User: The target is the translationally-controlled tumor protein homolog from Aspergillus: MIIYKDIISGDEVLADTYNLQTVDNVFYQCDCKKYLKSTNEDFELEGANPSAEDGGDEGGEGEKVMVHDIEDQFRLVWLKPEEGLKPSKEAFKGHLKTYMKKVLEALTKKGAPAETIDEFKKAAPGAVKKVLANYDNYDVLMGQSMDGDAMHVLIDFREDGVTPYATLWKHGLEEMKV

The starting design is a 77-residue minibinder: SKAEEEFEILLYKERARSLLEKIMRLMKQMGMATPEIEREARKELEKMLAKYDREQLKELVAGLQGTNKMVMARKAQ

Predicted starting complex, target first:
């Protein structure tokens, strides 16, 4: 099994247990799954015996929330727009300029093959344009450390309107064999 | 099964709410939404969500996705 770590923060953000597709030579994409998760972790440890909150009690203990599998597995932090946490398009564009430079620097410092560096340099400009054009549709998530210079994981929906998928920068990931 | 259908209904409802919020944010950025418009839109959505069956919810999501595309296209001008 391979865990993918953010090359800048060291956060774990992906695994090869997801059905990964390489897109535009610069992205990994994978479908996500949603499931219901209990908001009460302590009760989850007690063997999931239900307390008396069954039967449509909204906002009570044991309320379940719908989460993405990748979000839950890697403790990604959703930058919710209603909380004012999602960057503006301008702020995200600025972040991407810094991020591209840091990824290139990290690849160079690690002695990545010239072919890998050339692939990134060739593919990144067009990919940045695509991401910015679609930015308003993305849910934006960060790794557990919330390093502002590291990768933002982008979630959108497939054409069916209900299947979420994640997009990550391939060259910003480092493999860890486990 | 009934459990699978019930989960799909929850998925469509969550998706519809998320799409409406995206549309409202875009319209607000364009100066085309007020708090009153937002409240009315949310109230109307919840009436539909309470009433619609699975197929109606699927069509609602498709319609909201189309509206979102249209609003994004207008903002890009």

How does it sit on the target?

Reply: Every structure and outcome here is computed, and none comes from a measurement. On binder helix 1, Phe7, Leu11 and Glu14 gather at the target's Lys34 and Met66, while Tyr12 and Arg15 meet its Phe157, Gly161 and Val162. Further along, binder Lys22, Arg25 and Leu26 reach target Asn137, Pro81 and Asp136, respectively. From helix 3, Asn68 and Met72 touch target Asn137, and Lys75 pairs with target Asp136.

User: Binder Glu14 forms a salt bridge with target Lys34 and rests on Met66, while binder Ser18 has no stable contact. Does the E14D, S18Q variant gain or lose affinity?

Reply: It gains predicted affinity and becomes the reference, the best design so far, on which further mutations are made. Asp14 keeps both contacts, and Gln18 hydrogen-bonds to target Asp139 and lies against Phe157. Glutamine's longer reach may help, but the two mutations cannot be credited separately.

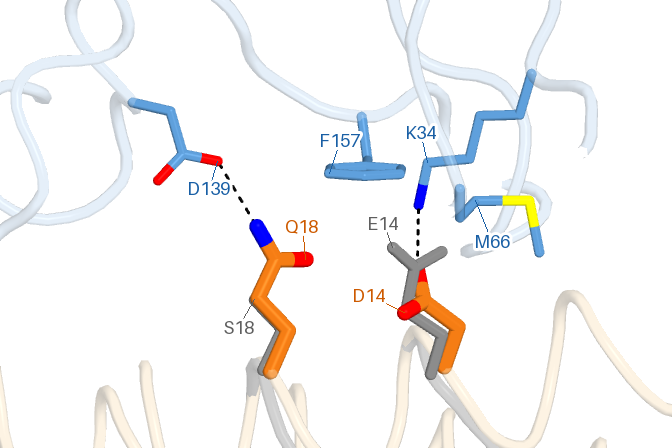
E14D and S18Q, old side chains in gray and new in orange, with target Lys34, Met66, Asp139 and Phe157 in blue. Each close-up shows one of several predicted models, with close polar atoms joined by dashes; the description keeps to bonds found in a majority of the models.

User: Binder Gln65 only grazes target Gly161. Is Q65M a gain-of-affinity mutation?

Reply: Yes, modelled affinity improves, and Met65 joins the reference. It lies against target Glu159 and Gly161, although binder Lys22 loses a salt bridge to target Asp139. A flexible, nonpolar chain probably fits this loop better.

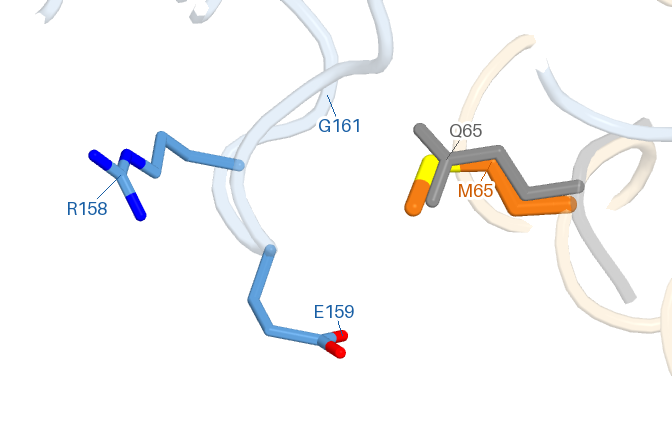
Q65M with target Arg158, Glu159 and Gly161.

User: Binder Arg15 rests on target Phe157 and Gly161 and hydrogen-bonds to the latter's backbone. Does R15K outperform the reference?

Reply: No, it is predicted to underperform badly, and no reliable binding pose emerges. Lysine keeps the charge, so arginine's flat, hydrogen-bonding guanidinium group is probably what matters.

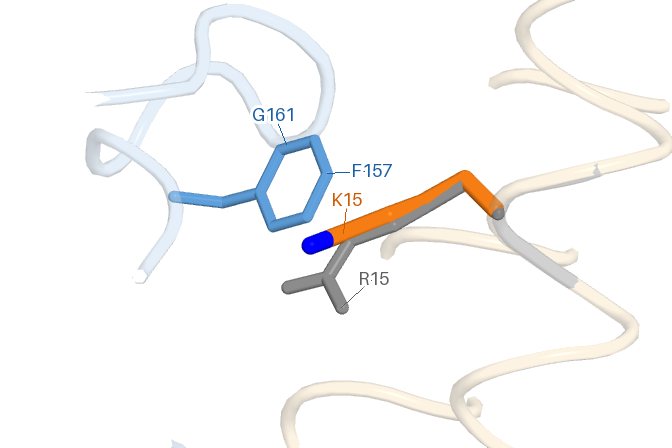
R15K overlaid on the reference pose, with target Phe157 and Gly161.

User: Binder Met65 sits against target Glu159 and Gly161. Does the M65R variant hold on more tightly?

Reply: Seemingly not; its predicted grip loosens. Arg65 keeps both contacts and even adds a salt bridge to Glu159. That pairing may not repay the cost of drawing charged groups out of water.

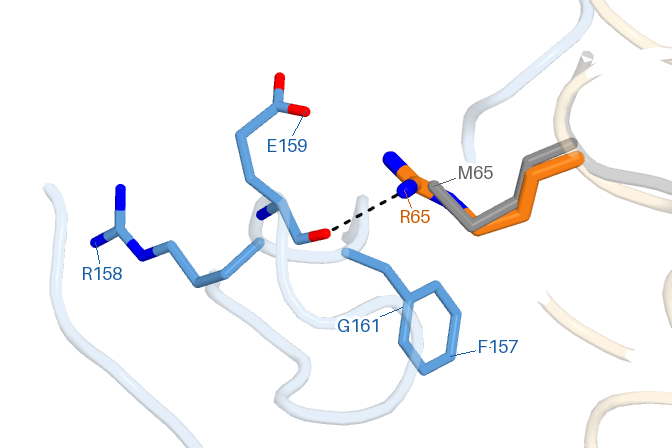
M65R with target Phe157, Arg158, Glu159 and Gly161.

User: R15P and K75F together replace the binder's arginine at target Phe157 and Gly161 and its lysine paired with target Asp136. Tell me whether affinity rises or falls.

Reply: Computed affinity falls steeply, and the binder cannot be placed with confidence. Proline may disrupt helix 1, and phenylalanine cannot form a salt bridge, but their shares of the loss are unknown.

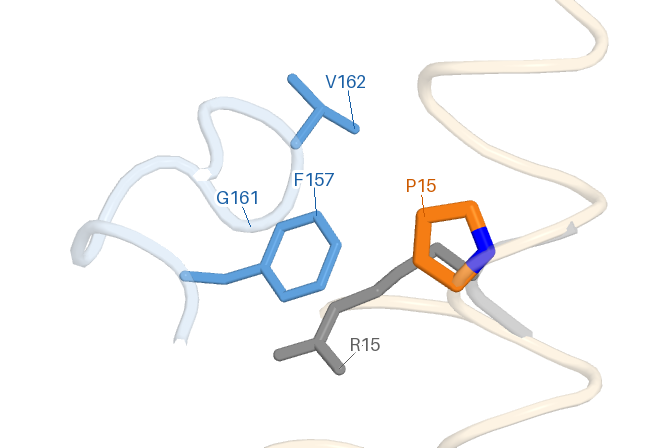
R15P overlaid on the reference pose, with target Phe157, Gly161 and Val162.

User: Binder Lys69 just brushes target Glu159. Does K69L improve affinity?

Reply: No, it greatly reduces predicted affinity. Leu69 makes no lasting contact with the target. So small a change in contacts does not explain the drop, though longer-range attraction to the acidic loop could matter.

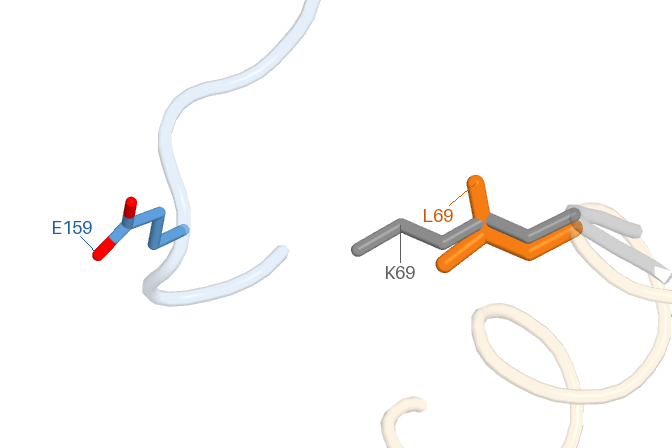
K69L with target Glu159.

User: M65F puts a ring where the binder's methionine meets target Glu159 and Gly161. Is it correct to say this variant outperforms the reference?

Reply: No, it is modelled to bind far worse. Phe65 touches the same residues, so the contacts leave this unexplained. Perhaps a rigid ring cannot adapt to the loop as methionine does.

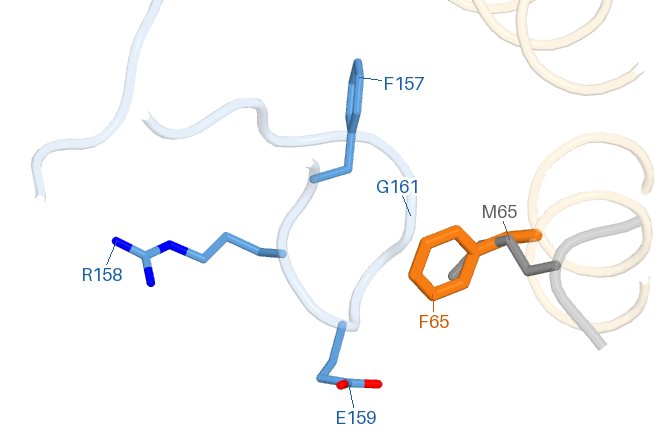
M65F with target Phe157, Arg158, Glu159 and Gly161.

User: Binder Lys22 hydrogen-bonds to the backbone of target Asn137. Does K22E tighten the hold?

Reply: Seemingly not; the predicted hold is much weaker. Glu22 loses that bond and only skims target Asp136, although binder Arg15 gains contact with target Val162. The target's Asp136 and Asp139 probably repel the new negative charge.

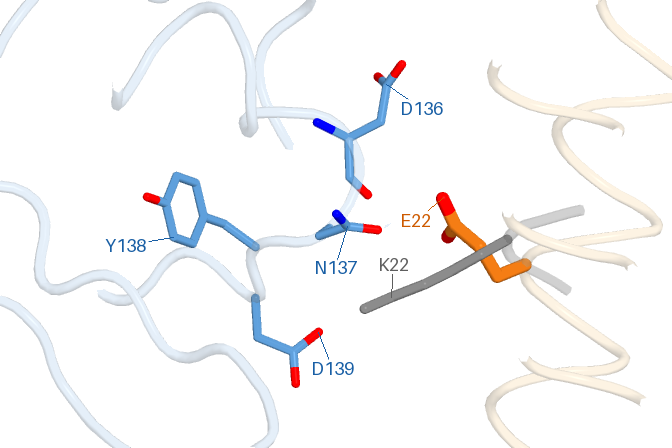
K22E with target Asp136, Asn137, Tyr138 and Asp139.

User: Binder Leu11 nestles against target Lys34 and Met66. Does the L11A variant gain or lose affinity?

Reply: It loses predicted affinity. Ala11 scarcely reaches target Met66 and Val162, and binder Met72 loses a contact with target Asp136. A methyl group seems too small to cover this patch.

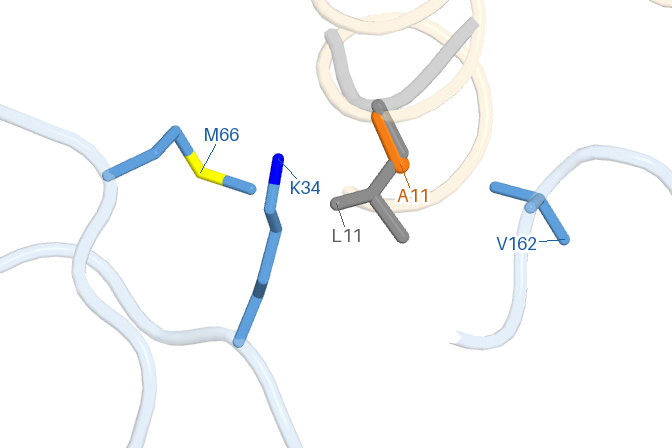
L11A with target Lys34, Met66 and Val162.

User: Binder Asp14 pairs with target Lys34 and touches Met66. Is D14G a gain-of-affinity mutation?

Reply: No, computed affinity drops sharply. Gly14 has no stable target contact, and binder Met72 again leaves target Asp136. Losing the salt bridge probably hurts, and glycine may also loosen the helix.

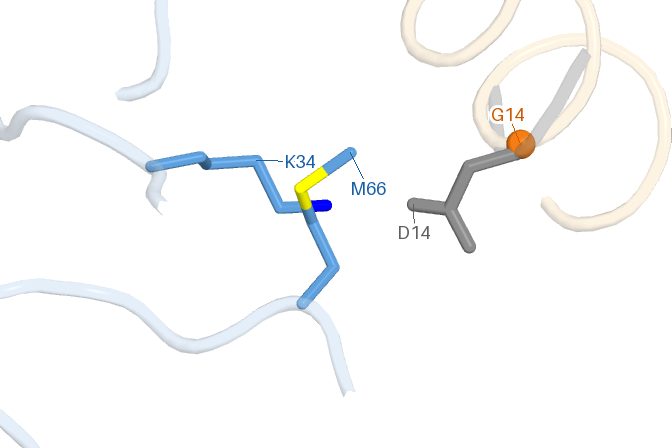
D14G with target Lys34 and Met66.

User: L11Q swaps the binder's leucine at target Lys34 and Met66 for a polar residue. Does it bind better than the reference?

Reply: No, it is predicted to underperform. Gln11 only grazes target Lys34 and Val162, while binder Phe7 and Met72 lose contact with target Leu36 and Asp136, respectively. Taken with L11A, this suggests the position needs both bulk and nonpolar character.

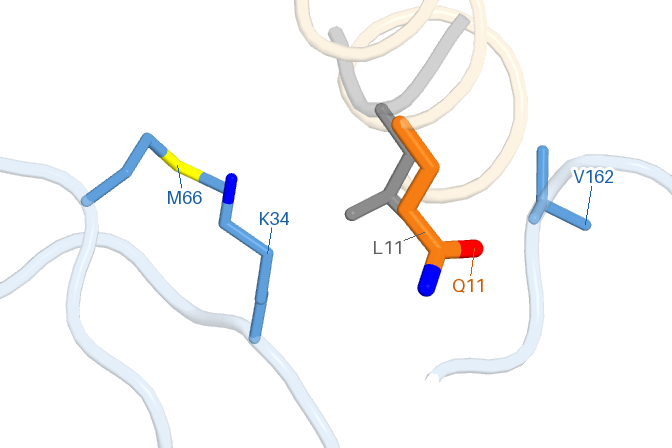
L11Q with target Lys34, Met66 and Val162.

User: Binder Leu26 leans on target Asp136. Does the L26F variant grip more tightly?

Reply: Seemingly not; its modelled grip loosens greatly. Phe26 still leans on Asp136, so the contacts offer no clear reason. The ring may be too bulky here.

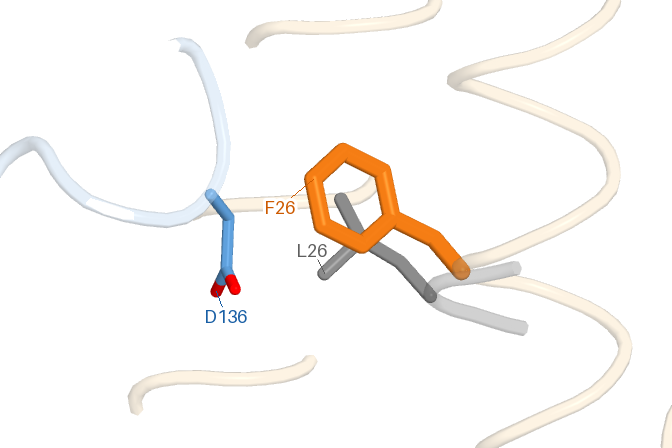
L26F with target Asp136.

User: Binder Tyr12 rests on target Val162, and binder Arg15 on target Phe157 and Gly161. Tell me whether the Y12L, R15E variant gains or loses affinity.

Reply: It loses a great deal of predicted affinity, with no dependable pose. Glutamate may be repelled by the target's acidic loop. Every variant lacking Arg15 shares this outcome, but Y12L could contribute too.

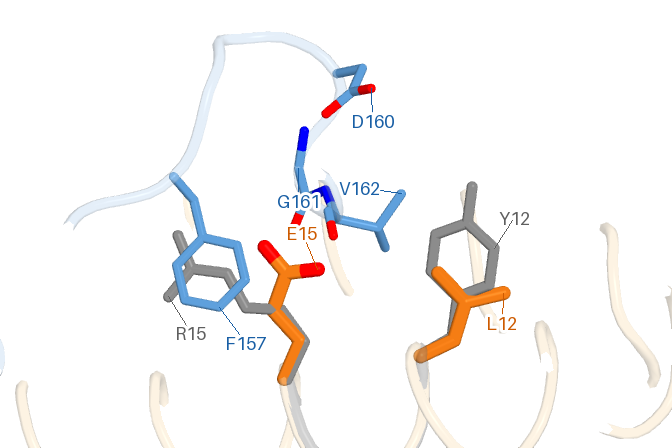
Y12L and R15E overlaid on the reference pose, with target Phe157, Asp160, Gly161 and Val162.

User: Y12V alone replaces the binder's tyrosine on target Val162. Does it raise affinity?

Reply: No, expected affinity is far lower. Val12 hardly reaches Val162, and binder Phe7 comes off target Met66. Valine is probably too short, and its branched shape is less suited to a helix.

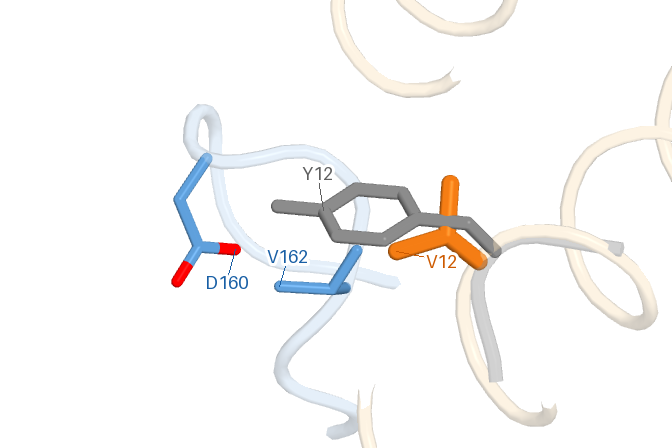
Y12V with target Asp160 and Val162.

User: Binder Asn68 hydrogen-bonds to target Asn137. Is it correct to say that N68L outperforms the reference?

Reply: Yes, it is predicted to bind better and becomes the reference. Leu68 lies against Asn137 in place of the hydrogen bond. Binder Leu11 and Arg15 gain contact with target Val162, and binder Lys22 regains its salt bridge to target Asp139. Leucine may help the whole binder seat better.

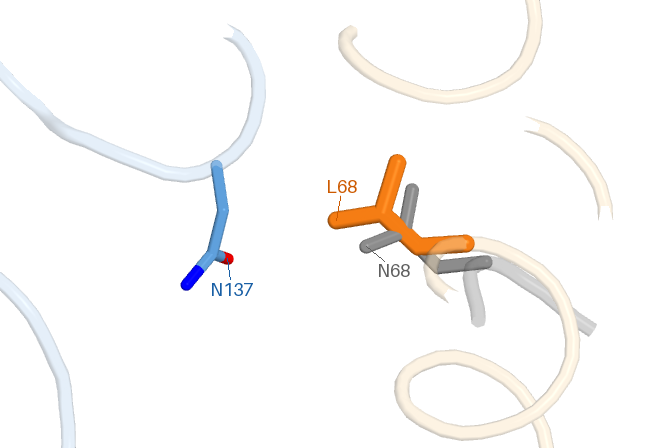
N68L with target Asn137.

User: Which design is best overall, and what does this target want from a binder?

Reply: The best carries E14D, S18Q, Q65M and N68L. It has a confidently modelled interface and is predicted to bind far better than the starting design.

Its sequence is: SKAEEEFEILLYKDRARQLLEKIMRLMKQMGMATPEIEREARKELEKMLAKYDREQLKELVAGLMGTLKMVMARKAQ

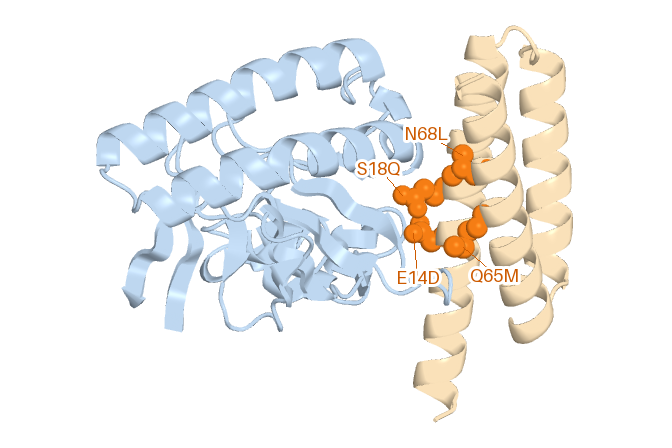
The final complex, with the target pale blue, the binder pale orange and the side chains changed from the start as orange spheres.

On binder helix 1, the predictions favor nonpolar Leu11 against target Lys34 and Met66, and aromatic Tyr12 on target Val162, where it also hydrogen-bonds to the Asp160 backbone. They favor arginine specifically at 15, spanning target Phe157 and the Gly161 backbone. Complementary charges flank it: binder Asp14 pairs with target Lys34, and binder Lys22 with target Asp139. Binder Gln18 also bonds to that aspartate, though its own contribution is not isolated.

Elsewhere on the binder, they favor nonpolar side chains without rings: Leu26 on target Asp136, Met65 on target Gly161 and Leu68 on target Asn137. They also favor keeping binder Lys69, despite its faint contact.

The predictions argue against alanine or glutamine at 11, valine at 12, glycine at 14, even lysine at 15, a negative charge at 22, phenylalanine at 26 or 65, and arginine at 65, whatever its extra salt bridge seems to offer.